The target is Cas4 from Thermoproteaceae, a CRISPR-associated exonuclease.

Target sequence: MDYIPIILVKEYAYCPRQAYLKALTMWEPPTESMRYAKDKASTEKLQEILRSSGFDGELITEVPVKSRKLGIVGRVDAVLIKGGHAFIIESKISTVSRRGLFTRYNHVLIQAVAYALAVEETMKVTVDGVIIVNPEQGRAIIIKVTPNLRTQVVKLIMELRRHLEEQRMPTKTTNKAKCKACYYSKNCPD

Starting binder, an 88-residue miniprotein: MSAEEYYERFLKALEYFAREYGDEDYLSSLFEFQKRFLKKFFKKYKNDPDAKKYFQSLFLRFLELFSIADKNGKSFSEEEKEKYFSIP

Predicted starting complex, target first:
């Protein structure tokens, strides 16, 4: 089974066709500053924000994850582990609200839940939630990983897999503003 | 240049890039995924009347990103990542 990069699950949630086109041209080299380390100051700041929000545990960064069951692979920014339980930690500089994670930024939430599913299989833990941290504002938003979110994300992964394996270009988003901003607009057939 | 010639040049560029950047297992997995997907795409669409245009367009898009990375010492700034790889 070919492992689908979790970044494509995020892209698919944003626009199914954009994920397909990105799979043809996908490449993001690591920067020197990001390839092998988050610096200690950034990690300590993240840990401090999590503790002040009521969450403690071992913070593990840049964690490679796989799910053989779902055929997905990725690298999660951070996982907070305590006992057999964990949270997926995502840092976002942009101001994001809880409501925004279910609307405008739903692709961010979808990616984090995909990470949760892969972390559970890789690390043999239960992921209770996702924590979206804005390190500049010191703000954390907690979303429970519910059975409904798990089902939704598994469904999206299977839809994406079908399009990639069958080489069938999916339909594009109906959101015209996304299309106007899309880097792949020249490659997107009508 | 034919669609097959563009495809082969795209593959060579991708293999070079994977060799230069792909020291870790995750990055190697990404490049192997992209290579296999591009091969499946070519196999399905090589006889499409617009195939040359599709492969030329995709190859030029890849070269643009590769050129930016190469200019920056094989990296992207956070602004470039936001501009070329992120969604809002």
């Amino acid at each position: 089974m070919d492992y689908i990069p979790i970044i494509l699950v995020k892209e698919y949630a944003y626009c199914p066709r954009q994920a397909y086109l990105k799979a043809l041209t996908m490449w993001e080299p690591p920067t020197e500053s990001m390839r092998y380390a988050k610096d200690k100051a950034s990690t300590e700041k993240l840990q401090e924000i999590l503790r002040s929000s009521g969450f403690d545990g071992e913070l593990i960064t840049e964690v490679p994850v796989k799910s053989r069951k779902l055929g997905i692979v990725g690298r999660v920014d951070a996982v907070l582990i305590k006992g057999g339980h964990a949270f997926i930690i995502e840092s976002k500089i942009s101001t994001v609200s809880r409501r925004g994670l279910f609307t405008r930024y739903n692709h961010v939430l979808i990616q984090a839940v995909a990470y949760a599913l892969a972390v559970e299989e890789t690390m043999k833990v239960t992921v209770d939630g996702v924590i979206i941290v804005n390190p500049e504002q010191g703000r954390a938003i907690i979303i429970k990983v519910t059975p409904n979110l798990r089902t939704q994300v598994v469904k999206l992964i299977m839809e994406l897999r079908r399009h990639l394996e069958e080489q069938r270009m999916p339909t594009k988003t109906t959101n015209k503003a996304k299309c106007k901003a899309c880097y792949y607009s020249k490659n997107c057939p009508d | 240049m034919s669609a097959e010639e563009y495809y082969e040049r795209f593959l060579k560029a991708l293999e070079y890039f994977a060799r230069e950047y792909g020291d870790e297992d995750y990055l190697s997995s990404l490049f192997e995924f992209q290579k296999r997907f591009l091969k499946k795409f070519f196999k399905k669409y090589k006889n499409d009347p617009d195939a040359k245009k599709y492969f030329q367009s995709l190859f030029l898009r890849f070269l643009e990103l590769f050129s930016i990375a190469d200019k920056n010492g094989k990296s992207f700034s956070e602004e470039e990542k936001e501009k070329y790889f992120s969604i809002p």

The site spans the target's N-terminal residues D2 to L8, the stretch from Y20 to T31, a strand at V73 to R75, and two patches around Q167 and Y183. All structures and binding effects described here come from computation, not experiment. Each design is compared with the baseline, the best binder up to that point.

## Design 1: positions 29, 61 and 65

S29→E, R61→M and L65→N leave predicted affinity about the same. On binder helix 2, E29 gains a salt bridge to target K66. On helix 3, M61 gives up arginine's hydrogen bond to target Y183 but also reaches Y184 and N187, while N65 now bonds to Y183. The binder shifts and its K40 loses a salt bridge to target D2, so gains and losses may cancel. The baseline stands.

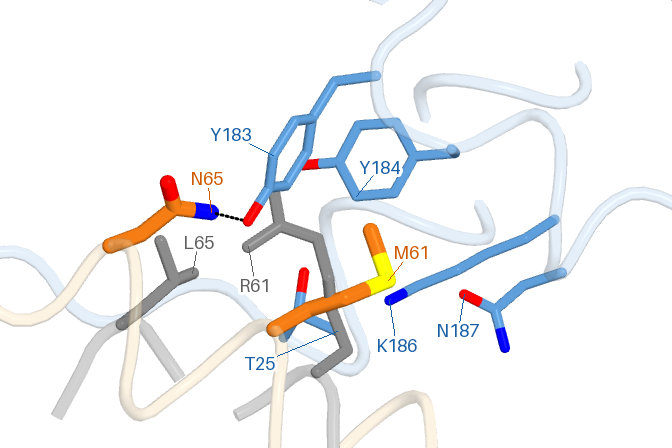
R61→M and L65→N, with old side chains gray, new ones orange, and target residues including Y183, Y184 and N187 blue. Throughout, dashed lines are the polar contacts of just the one model drawn; the discussion ignores those that don't recur across predictions.

## Design 2: positions 34, 44 and 76

With Q34→Y, K44→L and F76→Y, predicted affinity decreases sharply. In the baseline, Q34 and K44 hydrogen-bond to the target backbone, and F76 rests against target W27 and P29. The variant cannot be placed reliably, and no single substitution can be blamed.

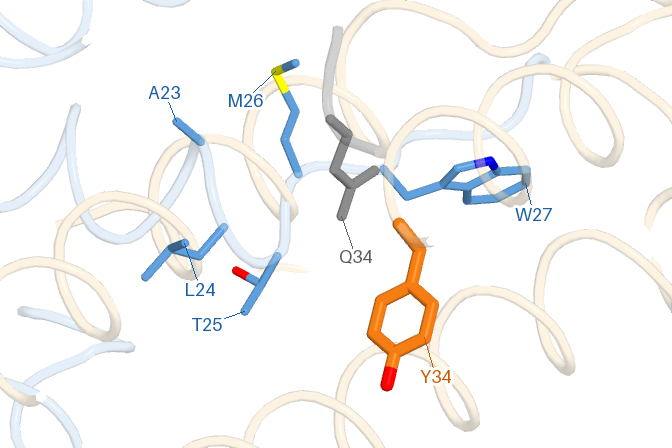
Q34→Y overlaid on the baseline pose, beside target A23 to W27.

## Design 3: positions 10, 76 and 88

F10→D, F76→L and P88→V bring a large decrease in predicted affinity, with no dependable pose. F10, on helix 1, only grazes target L24, so a charge there might instead disturb the binder's fold. The contacts of F76, and those of P88 with target Y14 and H107, are also at risk.

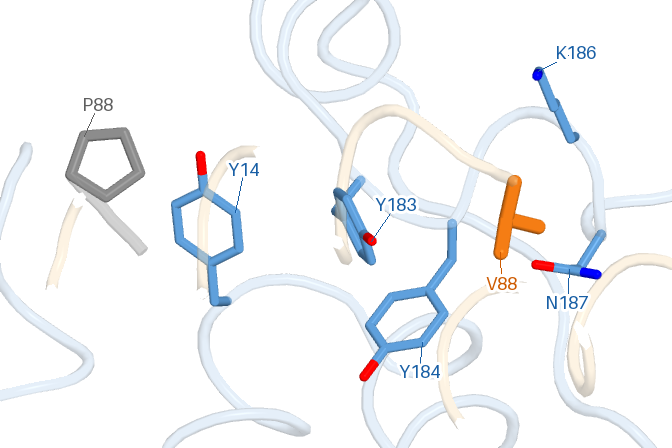
P88→V overlaid on the baseline pose, with target Y14, Y183 and Y184.

## Design 4: position 34

Q34→L alone decreases predicted affinity greatly, leaving the binding mode uncertain. Glutamine's amide bonds to the backbone of target M26. Leucine is similar in size but has no polar group, which suggests that this bond matters more than filling the space.

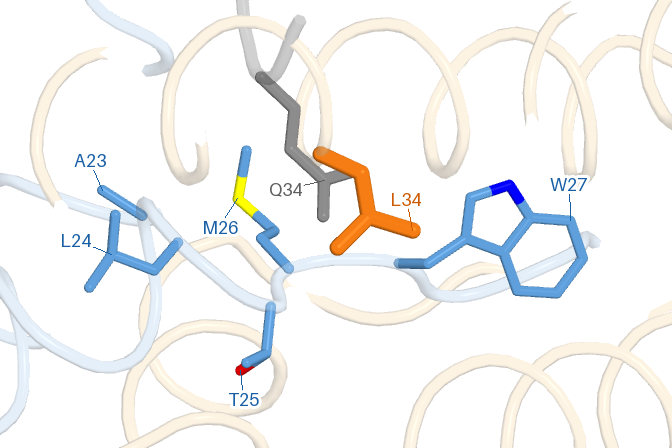
Q34→L overlaid on the baseline pose, near target T25 and M26.

## Design 5: position 88

Predicted affinity is essentially unchanged by P88→V. The binder's last residue lets go of target Y14 and H107, and the pose shifts. These contacts seem dispensable, so the loss in design 3 probably involves F10→D or F76→L. The starting binder remains the baseline.

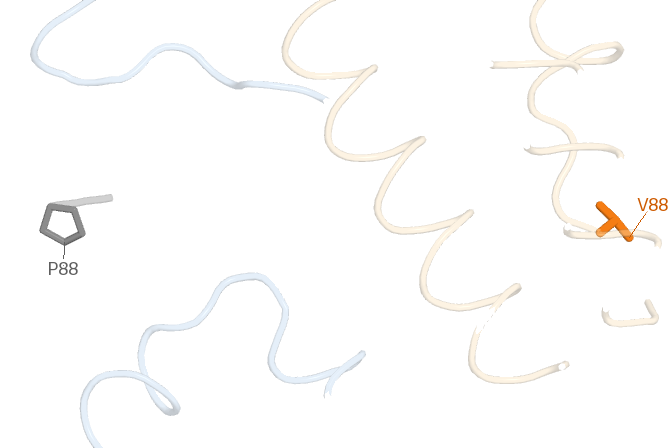
P88→V, with the old binder overlaid on the new pose and no target residue close enough to draw.

## Design 6: positions 74, 78 and 84

K74→N, E78→M and Y84→H make little difference to predicted affinity and are not kept. Loop position 74 loses a glancing contact with target P30. On helix 4, position 78 has no lasting contact either way, and position 84 leaves target Y183. All three look peripheral.

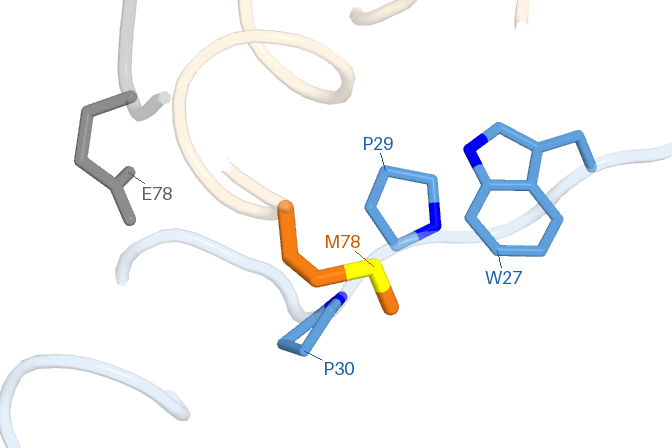
E78→M, with the old binder overlaid on the new pose and target W27, P29 and P30.

## Design 7: positions 17, 37 and 87

Predicted affinity decreases with F17→T, F37→Y and I87→V. T17 keeps target W27 but loses P29, and V87 releases target K10, Y14 and H107. Y37 retains phenylalanine's contacts and adds a hydrogen bond to the backbone of target Y20, yet binder K40, K44 and Y45 each lose a polar contact. The hydroxyl may displace helix 2, although its effect is not isolated.

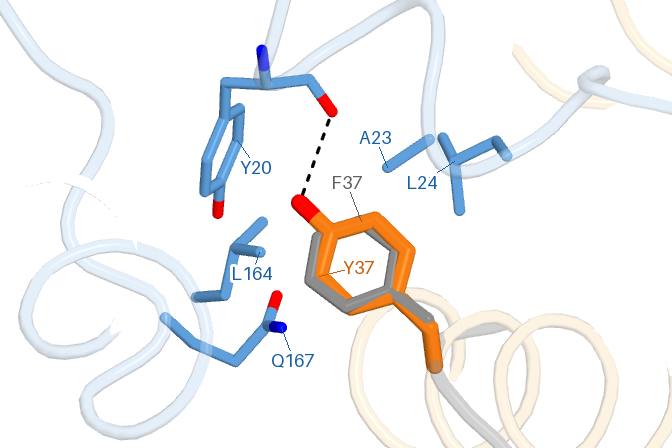
F37→Y among target Y20, A23, L24, L164 and Q167.

## Design 8: positions 37, 61 and 87

With F37→S, R61→A and I87→L, predicted affinity increases. S37 only brushes target A23, L24 and Q167, where phenylalanine fits closely. A61 bonds to target Y183 through its own backbone, and L87 loses isoleucine's contacts. These changes are mostly losses and do not explain the gain. All three substitutions enter the baseline.

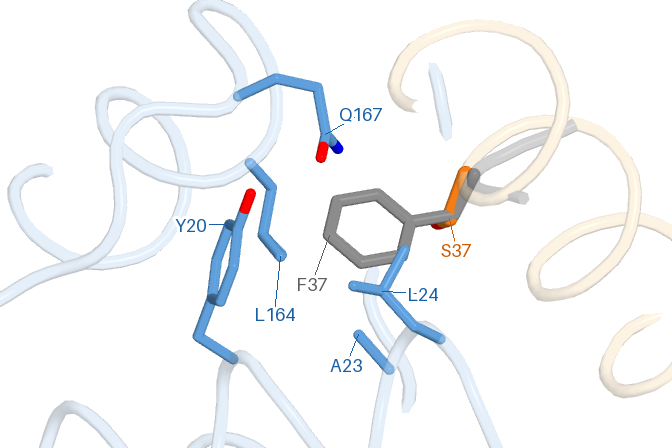
F37→S among target Y20, A23, L24, L164 and Q167.

## Design 9: position 61

A61→M increases predicted affinity and is carried forward. Methionine replaces the backbone bond to target Y183 with packing against target L21, Y184 and N187, while binder E64 gains a salt bridge to target K186. A long, flexible, nonpolar side chain plausibly fills space that alanine leaves empty. Methionine brings no net gain in design 1, but there it replaces arginine amid other substitutions.

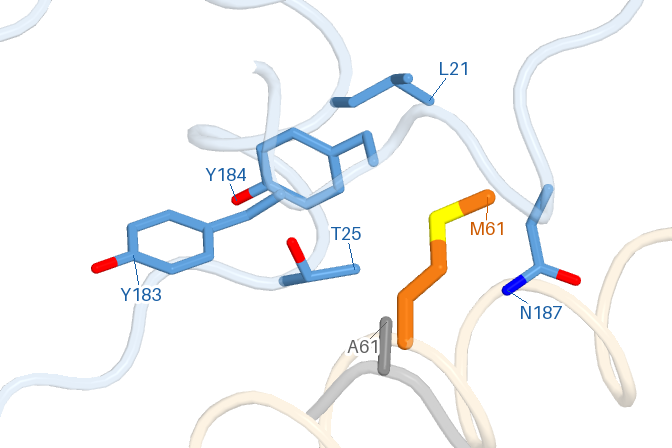
A61→M beside target L21, Y183, Y184 and N187.

## Design 10: position 40

K40→E causes a steep decrease in predicted affinity. The residue still touches target Q167, but its salt bridge to target D2 is gone. Placing one carboxylate near another probably turns attraction into repulsion.

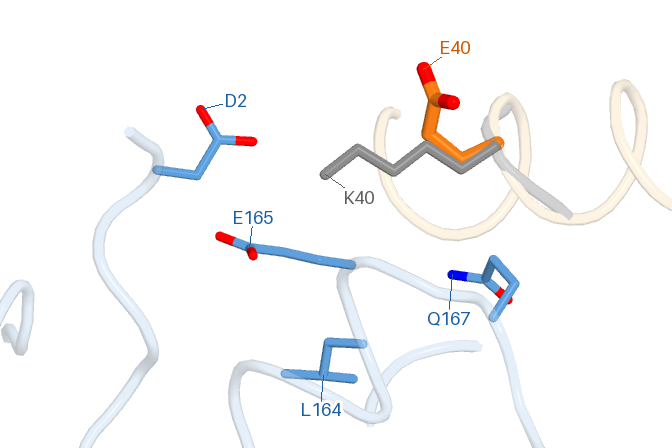
K40→E near target D2, E165 and Q167.

## Design 11: positions 34, 45 and 61

Together, Q34→L, Y45→F and M61→R decrease predicted affinity heavily, and no trustworthy pose emerges. They remove the groups that bond to the backbone of target T25 and Q167, along with methionine's packing. Given design 4, Q34→L could be enough to explain this.

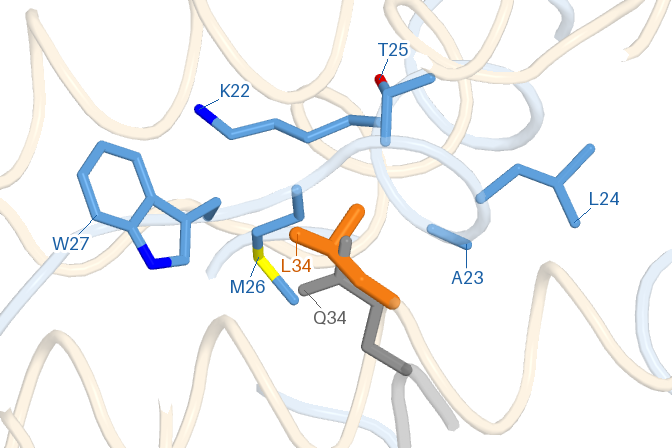
Q34→L overlaid on the baseline pose, alongside target K22 to W27.

## Design 12: position 24

After E24→W, predicted affinity decreases. This binder loop residue trades a salt bridge with target R75 for contact with target P30. The ring's packing apparently does not repay the lost charge pair.

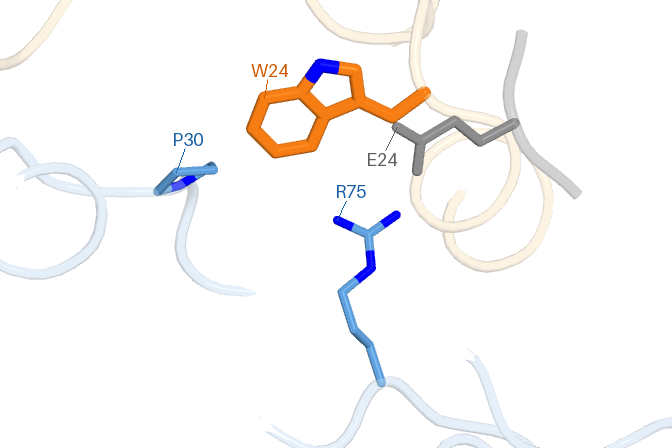
E24→W with target P30 and R75.

## Design 13: position 64

Predicted affinity holds roughly steady with E64→Q, which is not adopted. The salt bridge to target K186 disappears, and glutamine lies against target Y183. This charge pair seems more replaceable than those at binder positions 24 and 40.

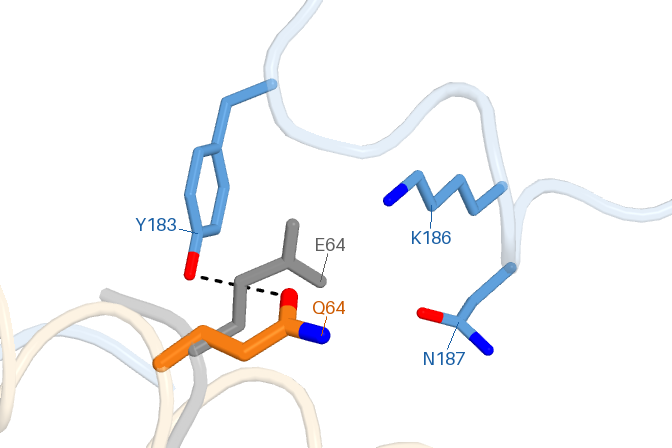
E64→Q near target Y183, K186 and N187.

## Design 14: position 26

Y26→D sharply decreases predicted affinity. The tyrosine, early in helix 2, covers the target strand at V73, G74 and R75, whereas the variant has no reliable placement. Even with an arginine nearby, a small acid appears unable to stand in for a broad ring.

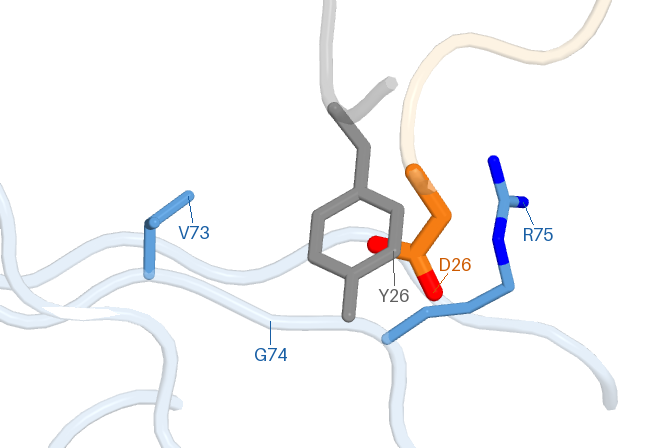
Y26→D by target V73, G74 and R75.

## Design 15: positions 21, 33 and 44

Y21→M, F33→L and K44→E produce a large decrease in predicted affinity and an unresolved pose. Y21 has no stable contact in the baseline, but F33 sits among target Y3, I4, P5, L8, A23 and L164, and K44 bonds to the backbone of target E166 and Q167. Leucine may underfill that hydrophobic pocket, and glutamate cannot donate lysine's hydrogen bonds. Either could contribute.

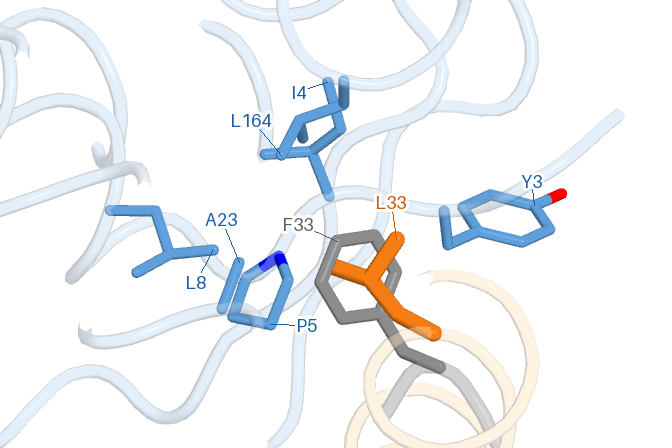
F33→L among target Y3, I4, P5, L8, A23 and L164.

## Design 16: positions 17, 34 and 58

Under F17→S, Q34→W and L58→Q, predicted affinity decreases greatly, and the complex cannot be modelled with confidence. Polar residues replace the binder's hydrophobic partners for target W27 and L24, while a bulky ring replaces Q34's amide. The causes cannot be separated, but the result matches every other design that replaces Q34.

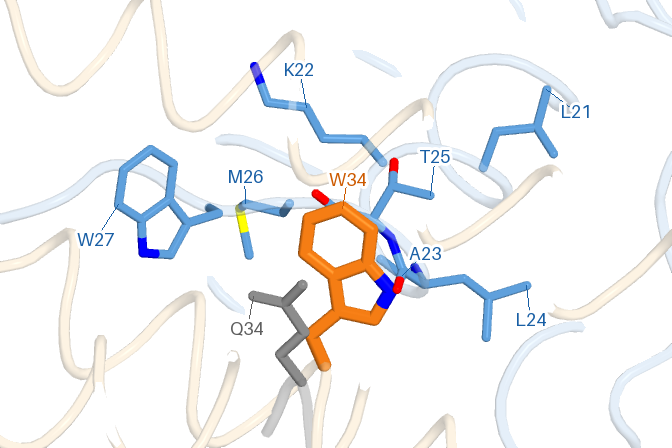
Q34→W overlaid on the baseline pose, alongside target L21 to W27.

## Design 17: position 41

F41→Y has no clear effect on predicted affinity. Both rings lie against target L24 and Q167, so the hydroxyl seems tolerated. Added packing elsewhere, on target M26 and W27, brings no evident benefit, and F41 stays.

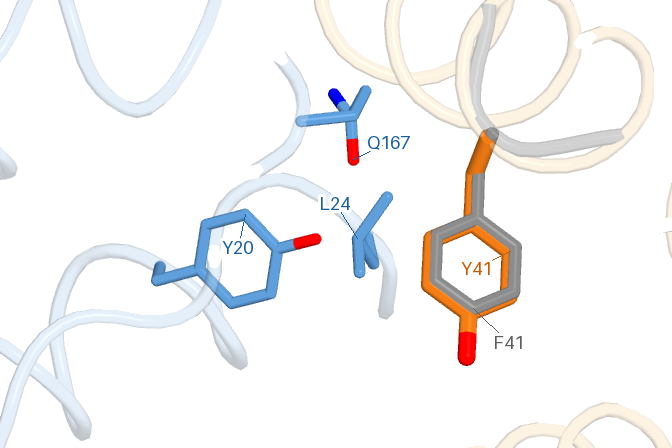
F41→Y near target Y20, L24 and Q167.

## Design 18: positions 37, 55 and 70

S37→Q, F55→M and D70→V increase predicted affinity, and all are kept. Where serine hardly reaches, Q37 hydrogen-bonds to target D2 and Q167 and touches A23. Helix 3 positions 55 and 70 make no persistent target contact before or after. Q37 offers the most visible explanation, but the others could act through the binder's fold.

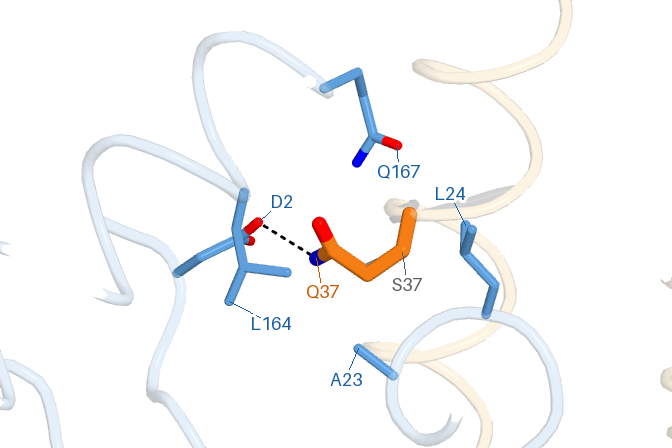
S37→Q with target D2, A23 and Q167.

## The resulting binder

Design 18 is the best overall, with a confidently modelled interface and a large increase in predicted affinity over the start. It carries F37→Q, F55→M, R61→M, D70→V and I87→L.

Final sequence: MSAEEYYERFLKALEYFAREYGDEDYLSSLFEFQKRQLKKFFKKYKNDPDAKKYMQSLFLMFLELFSIAVKNGKSFSEEEKEKYFSLP

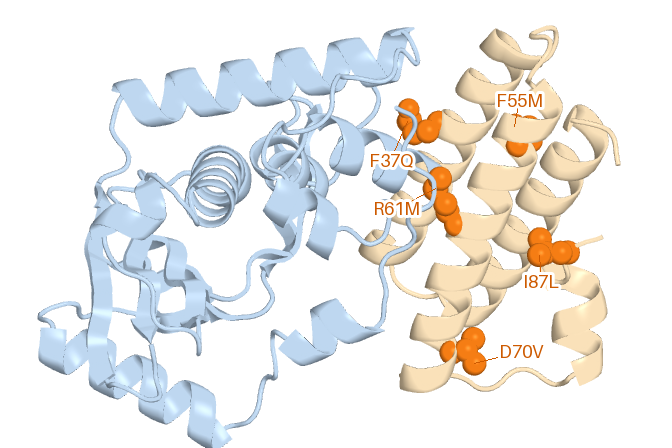
The final complex, with the target pale blue, the binder pale orange, and side chains that differ from the start as orange spheres.

## What this target wants

The predictions favor an interface built on binder helix 2. Single substitutions support an aromatic ring at 26 against the target strand, glutamine at 34 to bond with the backbone of target L24 to W27, and a positive charge at 40 facing target D2. Outside that helix, they support an acid at 24 for target R75, and methionine over alanine at 61 beside target Y184.

Less certainly, because the evidence comes from combined substitutions, the predictions favor phenylalanine at 33 in the hydrophobic pocket, glutamine at 37, hydrogen-bond donors at 44 and 45, and hydrophobic residues at 17 and 58. Binder positions 41, 64, 74, 78, 84 and 88 tolerate the replacements tried.

The predictions argue against a nonpolar or aromatic residue at 34, an acid at 26 or 40, and trading the charge at 24 for bulk.